# Fitting a minibinder to the helical surface of FlgN

How does a small protein grip a surface that is oily in some places and charged in others? This site on the flagellar protein FlgN, from Gammaproteobacteria, is built from helices that mix leucine, isoleucine and methionine with glutamine, asparagine and arginine. A binder has to cover the hydrocarbon without stranding polar groups away from water or a partner. All structures and binding effects described here are computed predictions, with none measured in a laboratory.

Target sequence: MADTELLNLIETDINTCRQLLETLDLEFTALGERHIEQLQQLLQSKQPLLESLARNANRRTAILREHGHEASAEGFMAFAASAPDTARLAEQHQQLAALMETCQAANIRNGRLIRTNQVGVGSALNILRGNDGPALYNRSGSTTSSGSNRTYTRA

Starting minibinder, 93 residues: DDDDDDDDDELAEEMIEELKDNFGDDFLKEIAKEVEEAAKSKDEAKLAELKKKLEEREKKSKDETFKIQAKIALIILAFFLDNGSLSYALENN

Predicted starting complex, target first:
């Protein structure tokens, strides 16, 4: 049944997001410790999790379209309104969205750490060559003024 | 410093520019330029190709400074790829 398949896909992705969040938190620690080899291992561990999310997202889209609904949050809710357990479908769909947003925030946090002073190219070279210790290396002289004009607009 | 979380693309571009400014090796400078172009166009296939190219060169090199710089570049490149994958999953939920 399509509603059972959607529930299974969402439950799988909820578990995948929990594993991804754990991995992103380990990555944060490894970035702070400058553990380059562990970072490379963690990046490899994330890849199948991200691939699974993409595969399941494609399958959910296909199921919604096969049943005459738009591949969107509104289309999902319209499908759920006609299913035997509307509340469970709606609840799990919202839980998955919140977990995905949490994972995205964690990834952004890790990207900031890469940039600010712990794995940045200049700082890493200083550490590896006979470093000056970990004091905040904040040379602002090479800020890029690339003038960003786009952010992904997502809640 | 402009560290608002909704500026991920700007932060990523700053990391690429830092790579280009700090790399002494012409290969790494060219990789950084190609990564910047691919990231702007959201060409994930090109980013994956560049990642593989960088991995192969890192393995072959005997220059420890180059190998360390290449590993750092790989970590930054993975950030772009992972951010794209998460955005895709969010858009299709």
């Amino acid at each position: 049944m399509a509603d059972t398949e959607l529930l299974n896909l969402i439950e799988t992705d909820i578990n995948t997001c929990r594993q991804l969040l754990e991995t992103l938190d380990l990555e944060f620690t490894a970035l702070g410790e400058r553990h380059i080899e562990q970072l490379q291992q963690l990046l490899q561990s994330k890849q199948p999790l991200l691939e699974s999310l993409a595969r399941n997202a494609n399958r959910r889209t296909a199921i919604l379209r096969e049943h005459g609904h738009e591949a969107s949050a509104e289309g999902f809710m319209a499908f759920a309104a006609s299913a035997p357990d509307t509340a469970r479908l709606a609840e799990q769909h919202q839980q998955l969205a919140a977990l995905m947003e949490t994972c995205q925030a964690a990834n952004i946090r890790n990207g900031r750490l890469i940039r600010t002073n712990q794995v940045g190219v200049g700082s890493a070279l200083n550490i590896l060559r006979g470093n000056d210790g970990p004091a905040l290396y904040n040379r602002s002289g090479s800020t890029t003024s690339s003038g960003s004009n786009r952010t992904y607009t997502r809640a | 410093d402009d560290d608002d979380d909704d500026d991920d693309d700007e932060l990523a571009e700053e990391m690429i520019e830092e790579l280009k400014d700090n790399f002494g090796d012409d290969f790494l400078k060219e990789i950084a330029k190609e990564v910047e172009e691919a990231a702007k166009s959201k060409d994930e296939a090109k980013l994956a190709e560049l990642k593989k190219k960088l991995e192969e060169r890192e393995k072959k090199s005997k220059d420890e400074t180059f190998k360390i710089q290449a590993k750092i570049a790989l970590i930054i490149l993975a950030f772009f790829l992972d951010n794209g994958s998460l955005s895709y999953a969010l858009e299709n939920n």

Each round makes two mutations in the binder and compares the result with the incumbent, the best design so far.

## Round 1: Leu74Gln and Glu91Asn

Is Leu74Gln with Glu91Asn harmful or helpful to the complex?

Prediction: Harmful, so the starting design stays. Both positions lie in binder helix 4, and neither holds a steady contact with the target. The variant cannot be placed reliably on FlgN, leaving no contacts to explain the loss.

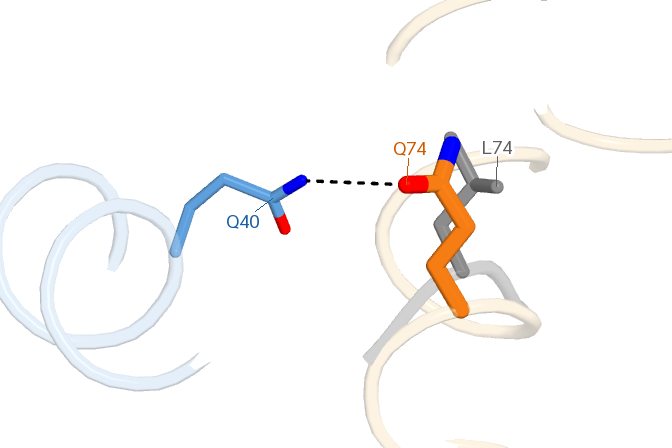
Leu74Gln near target Gln40, with the old side chain gray, the new one orange and the target blue. In every panel, a dashed line is a polar contact in that particular model; some don't hold up in repeat predictions, and the text doesn't count them.

## Round 2: Tyr88Phe and Ala89Leu

Judge the Tyr88Phe, Ala89Leu variant: does binding drop?

Prediction: Yes, it drops, and the pair is discarded. On helix 4, Tyr88 rests on target Ala54 and hydrogen-bonds to target Asn58, while Ala89 meets target Met100. The variant sits differently: Phe88, lacking the hydroxyl, has no steady partner, and Leu89 lies against target Leu53 and Ala54. Either the lost bond or the added bulk could contribute.

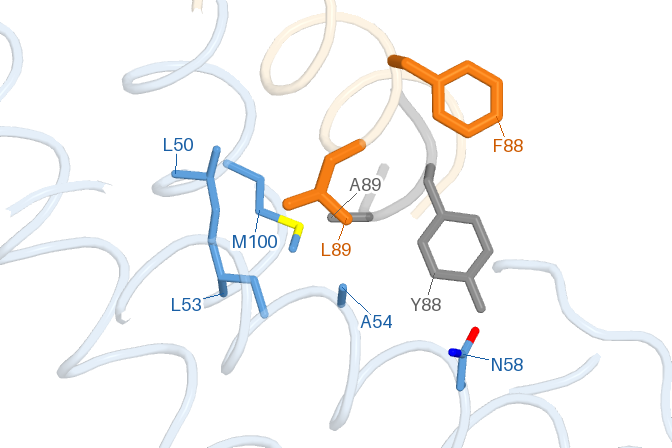
Ala89Leu and Tyr88Phe with target Leu53, Ala54, Asn58 and Met100.

## Round 3: Asp21Gly and Phe79Met

Do Asp21Gly and Phe79Met leave binding intact?

Prediction: Yes, essentially untouched, and the incumbent stays. Position 21 in binder helix 1 has no steady contact in either form. Phe79, in helix 4, covers target Asn107 and Gly111. In a different pose, Met79 reaches target Leu31, Leu39, Leu43 and Ile114, so its flexible chain may trade one nonpolar fit for another.

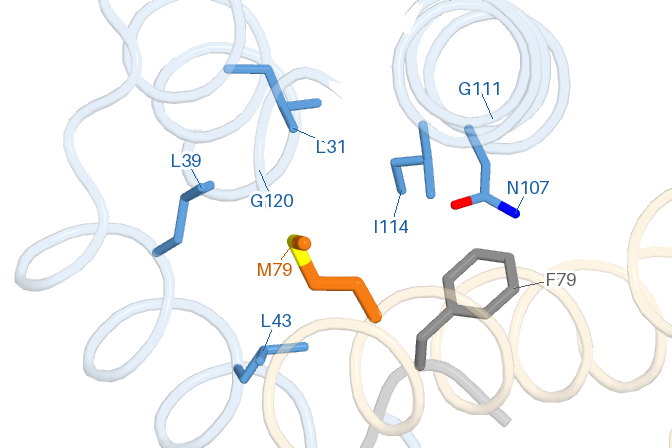
Phe79Met with target Leu31, Leu39, Leu43, Asn107, Gly111 and Ile114.

## Round 4: Asp9Ser and Tyr88Asp

Briefly: what do Asp9Ser and Tyr88Asp do to binding?

Prediction: They impair it severely and are dropped. Asp9, in helix 1, has no steady partner, whereas Tyr88 engages target Ala54 and Asn58. The variant has no dependable pose. A short, charged aspartate seems unlikely to replace the ring's reach and packing, though its effect is not isolated.

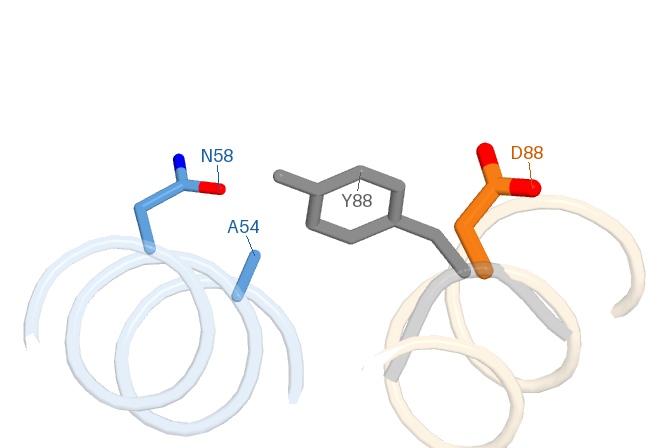
Tyr88Asp with target Ala54 and Asn58.

## Round 5: Asp8Gln and Asn93Leu

What is the expected binding outcome of Asp8Gln with Asn93Leu?

Prediction: Likely improved relative to the incumbent, and both carry forward. Position 8 in helix 1 touches target Ile108 before and after. At the binder's C-terminus, Leu93 gives up asparagine's hydrogen bond to target Arg60. It keeps the backbone bond to target His93 and the packing against target His93, Leu96 and Met100, and adds target Ala97. Leucine plausibly suits this largely nonpolar patch, though removing the charge at position 8 may also help.

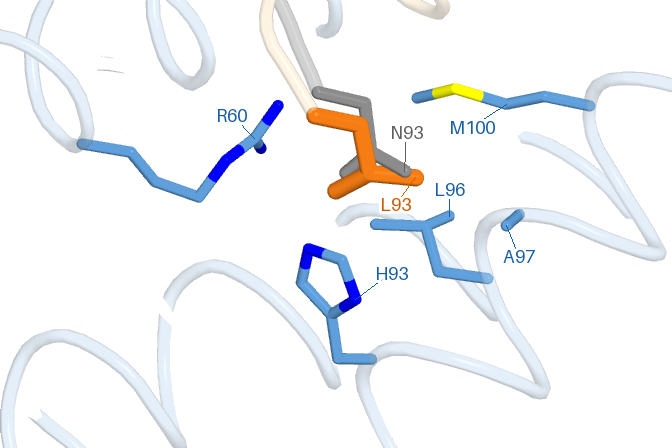
Asn93Leu with target Arg60, His93, Leu96, Ala97 and Met100.

## Round 6: Glu18Asn and Ile76Val

Should Glu18Asn and Ile76Val go forward into affinity maturation?

Prediction: Yes; they seem to boost binding, and the variant becomes the incumbent. Asn18, in helix 1, keeps glutamate's contact with target Gln118. In helix 4, Ile76 only grazes target Ile114, whereas the smaller Val76 settles against target Gln118.

Elsewhere, binder Asn22 gains a hydrogen bond to that glutamine's backbone, and binder Leu90 gains target Gln104. Binder Ile68 leaves target Leu128, and binder Lys71 loses its salt bridge to target Glu37. Together, the shorter side chains may allow a closer fit around target Gln118.

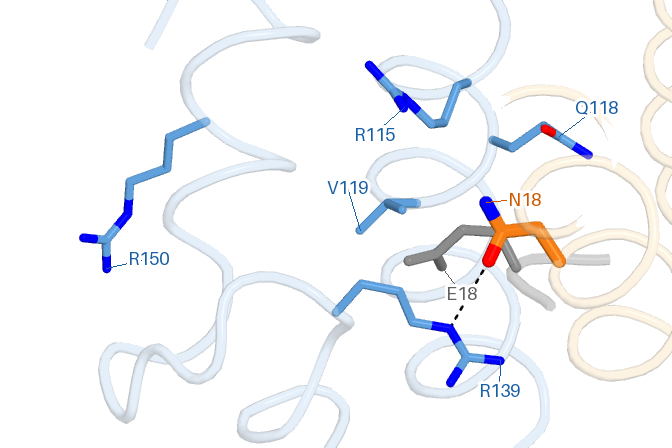
Glu18Asn with target Arg115, Gln118 and Val119.

## Round 7: Leu86Phe and Tyr88Phe

Is Leu86Phe with Tyr88Phe harmful or helpful to the complex?

Prediction: Neither; roughly neutral, so the incumbent stays. Leu86, in helix 4, touches target Leu50, Cys103 and Asn107. The larger Phe86 adds target Leu20, Leu24 and Gln104. Phe88 loses the hydrogen bond to target Asn58 and rests on target Ala54. A gain may offset a loss, or both may matter little.

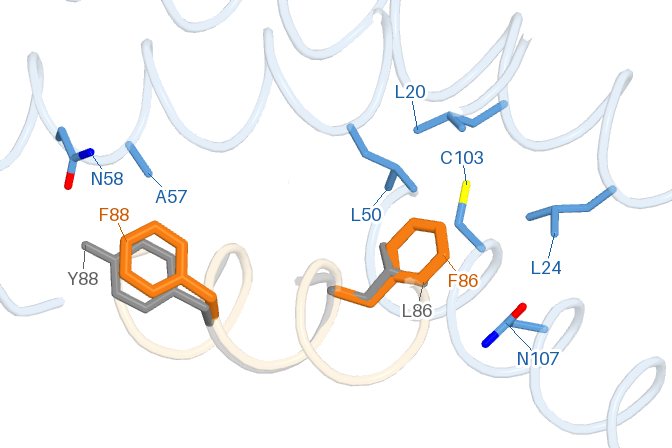
Leu86Phe and Tyr88Phe with target Leu20, Leu24, Leu50, Asn58, Cys103 and Asn107.

## Round 8: Ala78Met and Phe79Leu

Judge the Ala78Met, Phe79Leu variant: does binding drop?

Prediction: Yes, it drops steeply, and neither is kept. Position 78 in helix 4 meets target Leu43 either way. Phe79 spans target Asn107, Ile108, Gly111 and Ile114, but Leu79 lies on target Leu39 and Leu43 in a changed pose. Glycine leaves room for a flat ring, a space that branched leucine may fill poorly. The bulkier Met78 could also displace the helix.

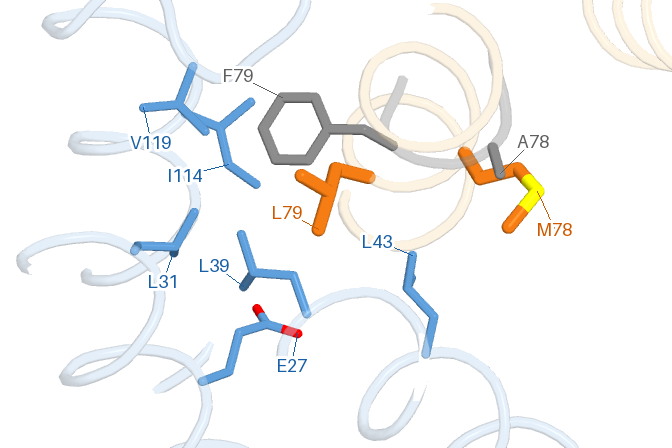
Phe79Leu and Ala78Met with target Leu31, Leu39, Leu43 and Ile114, the old binder overlaid on the new pose.

## Round 9: Gln8Asn and Leu90Ala

Do Gln8Asn and Leu90Ala leave binding intact?

Prediction: Yes, essentially untouched, and the incumbent remains. Asn8 still reaches target Ile108. Leu90, in helix 4, covers target Met100, Glu101 and Gln104, while Ala90 merely brushes target Met100 and Gln104. Binder Leu86 picks up target Gln104, perhaps compensating.

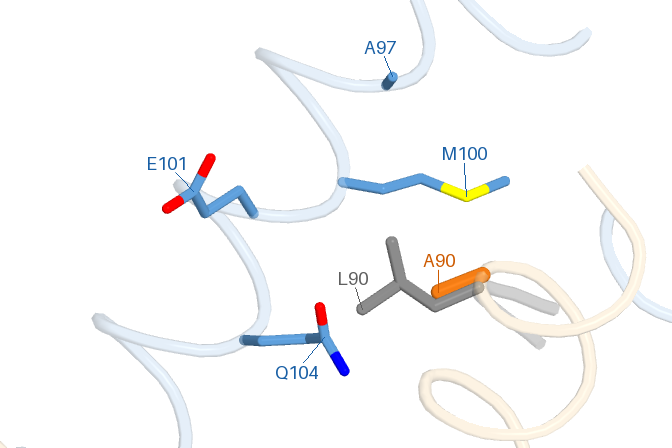
Leu90Ala with target Ala97, Met100, Glu101 and Gln104.

## Round 10: Ala89Lys and Leu90Phe

Briefly: what do Ala89Lys and Leu90Phe do to binding?

Prediction: They impair it greatly and are discarded. Ala89 and Leu90 both sit against target Met100. Afterwards, Lys89 only skims target Gln104, and Phe90 only skims target Met100. New hydrogen bonds, from binder Lys51 to target Gln47 and from binder Asn92 to target Arg60 and Thr61, do not rescue the design. Added charge or bulk probably spoils the fit around the methionine.

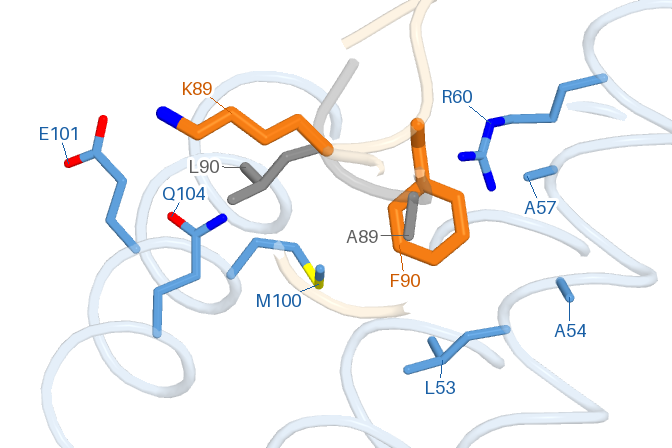
Leu90Phe and Ala89Lys with target Leu53, Arg60, Met100, Glu101 and Gln104.

## Round 11: Thr65Glu and Asn83Ala

What is the expected binding outcome of Thr65Glu with Asn83Ala?

Prediction: Likely comparable to the incumbent, which stays. In helix 4, Glu65 keeps threonine's contact with target Leu125 and adds a salt bridge to target Arg129. Position 83 is marginal to the interface in both forms, and binder Leu93 loses target Met100. The new bridge may earn little because water already solvates both charges well.

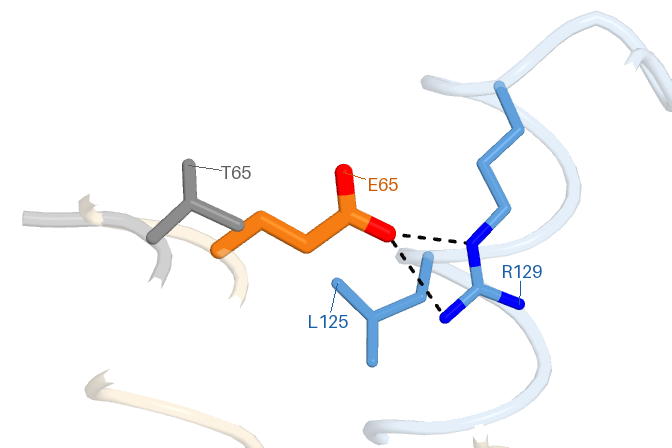
Thr65Glu with target Leu125 and Arg129.

## Round 12: Leu11Phe and Lys71Tyr

Should Leu11Phe and Lys71Tyr go forward into affinity maturation?

Prediction: No; they seem to undermine binding badly. Phe11, in helix 1, keeps leucine's partners, target Gly111, Arg112 and Arg115. Tyr71, in helix 4, retains target Ile36 and Gln40 and adds target Leu39. However, the binder shifts, and its Val76 loses target Gln118. One or both rings may be too bulky for the previous fit.

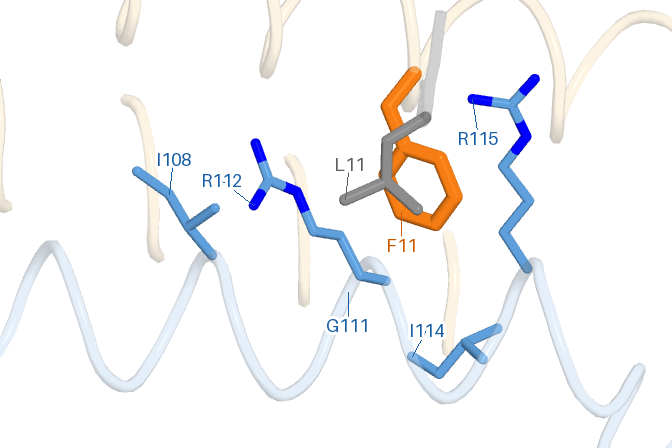
Leu11Phe with target Gly111, Arg112 and Arg115.

## Round 13: Ile68Met and Phe79Leu

Is Ile68Met with Phe79Leu harmful or helpful to the complex?

Prediction: Very harmful, so the incumbent stays. Ile68, in helix 4, grazes target Val121 and Leu125, while Met68 has no steady partner. The pose changes, with Leu79 keeping target Ile114 but exchanging target Asn107, Ile108 and Gly111 for Leu39 and Leu43. The resemblance to round 8 casts suspicion on Phe79Leu, although neither round tests it alone.

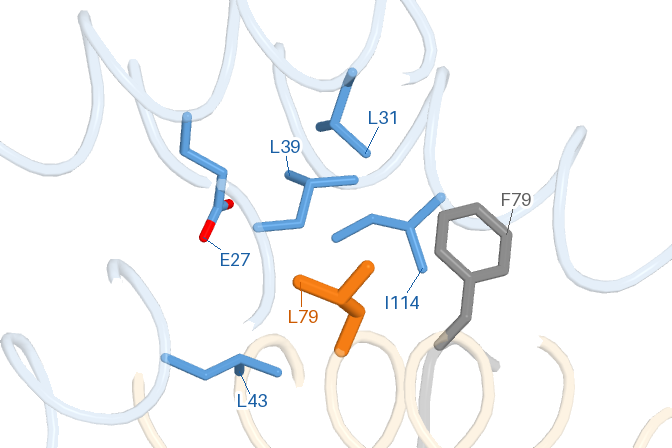
Phe79Leu with target Leu31, Leu39, Leu43 and Ile114, the old binder overlaid on the new pose.

## Round 14: Leu11Phe and Asn22Asp

Judge the Leu11Phe, Asn22Asp variant: does binding drop?

Prediction: Yes, it drops, and the pair is set aside. Phe11 retains only target Arg115. Further along helix 1, Asp22 trades target Gly122 for Val121 and loses the bond to the backbone of target Gln118, plausibly because a carboxylate cannot donate a hydrogen bond. Binder Met15 also loses its backbone bond to that glutamine. Binder Glu14 loses its salt bridge to target Arg115, while binder Lys71 regains one with target Glu37. Either mutation could be loosening helix 1.

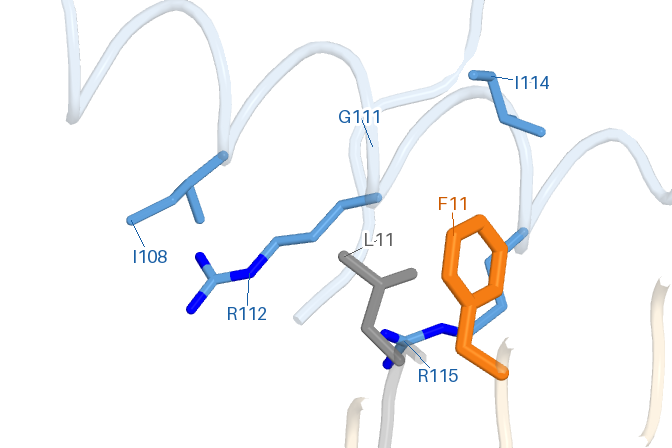
Leu11Phe with target Ile108, Gly111, Arg112, Ile114 and Arg115.

## Round 15: Glu58Tyr and Ile72Gln

Do Glu58Tyr and Ile72Gln leave binding intact?

Prediction: Yes, and they improve it, so both carry forward. Glu58, in helix 3, brushes target Gln40, whereas Tyr58 has no steady contact. Gln72, in helix 4, meets target Gln118 and Val121 just as isoleucine does. Binder Asn22 gains a backbone hydrogen bond to target Arg129, and binder Leu93 loses target Met100. Glutamine may suit this partly polar spot, but the contacts do not clearly explain the gain.

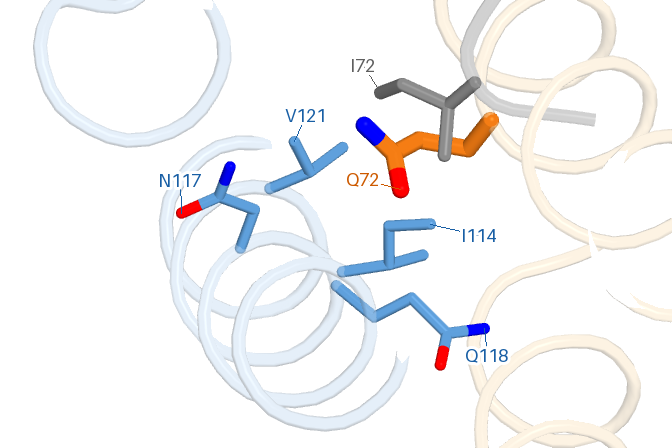
Ile72Gln with target Ile114, Asn117, Gln118 and Val121.

## Round 16: Met15Gln and Tyr88Phe

Briefly: what do Met15Gln and Tyr88Phe do to binding?

Prediction: They impair it severely and are not kept. Met15, in helix 1, lies on target Ile114 and Arg115 and makes a backbone hydrogen bond to target Gln118. The polar Gln15 holds none of these. Phe88 keeps target Ala54 but loses the bond to target Asn58.

As the binder shifts, its Gln8 leaves target Ile108 and its Leu11 leaves target Gly111 and Arg112, while helix 4 gains contacts with target Leu43, Ala124 and Ile127. Since Tyr88Phe is tolerated in round 7, Met15Gln is a likely contributor, though Phe86 may mask a cost there.

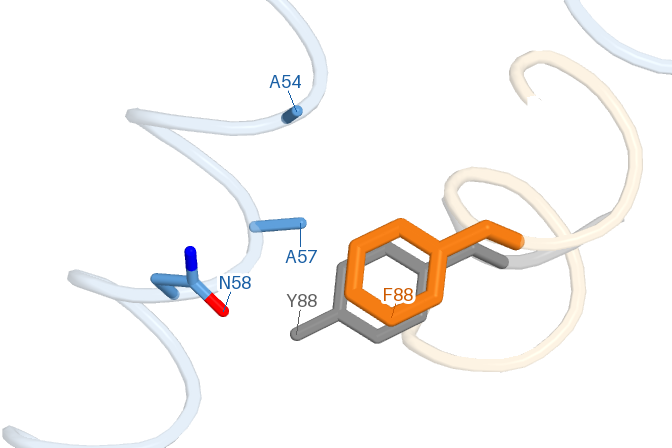
Tyr88Phe with target Ala54, Ala57 and Asn58.

## The resulting design

The best design is the round 15 variant, predicted to bind far better than the start. It carries Asp8Gln, Glu18Asn, Glu58Tyr, Ile72Gln, Ile76Val and Asn93Leu.

Final sequence: DDDDDDDQDELAEEMIENLKDNFGDDFLKEIAKEVEEAAKSKDEAKLAELKKKLEERYKKSKDETFKIQAKQALIVLAFFLDNGSLSYALENL

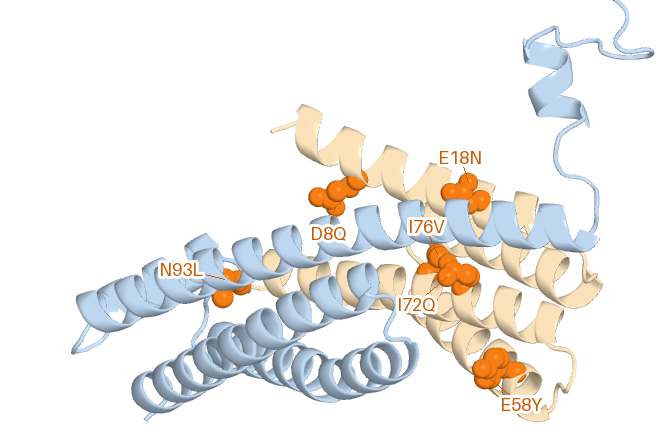
The whole final complex, with the target pale blue, the binder pale orange and side chains that differ from the start as orange spheres.

## What FlgN wants from a binder

Binder helices 1 and 4 carry the modelled interface. Because the mutations come in pairs, preferences at single positions remain inferences.

On helix 1, the predictions favor nonaromatic, hydrophobic Leu11 and Met15 against the target stretch from Gly111 to Arg115, with Glu14 pairing with that arginine. Around target Gln118, they favor neutral amides at binder positions 18, 22 and 72, and a compact valine at 76.

On helix 4, they favor Phe79 over target Gly111, although methionine is tolerated in another pose. They also favor Tyr88 bonded to target Asn58, leucine or possibly phenylalanine at 86, a small Ala89, and leucine or alanine at 90. Binder Asp82 supplies a salt bridge to target Lys46, untested by mutation, and the terminal Leu93 covers target Leu96 and Ala97.

The predictions disfavor pairs that put leucine at binder position 79, phenylalanine at 11 or 90, glutamine at 15, aspartate at 22 or 88, or a large side chain at 89. Extra contacts alone do not ensure better predicted binding, and no variant that moves the binder out of its pose comes out ahead.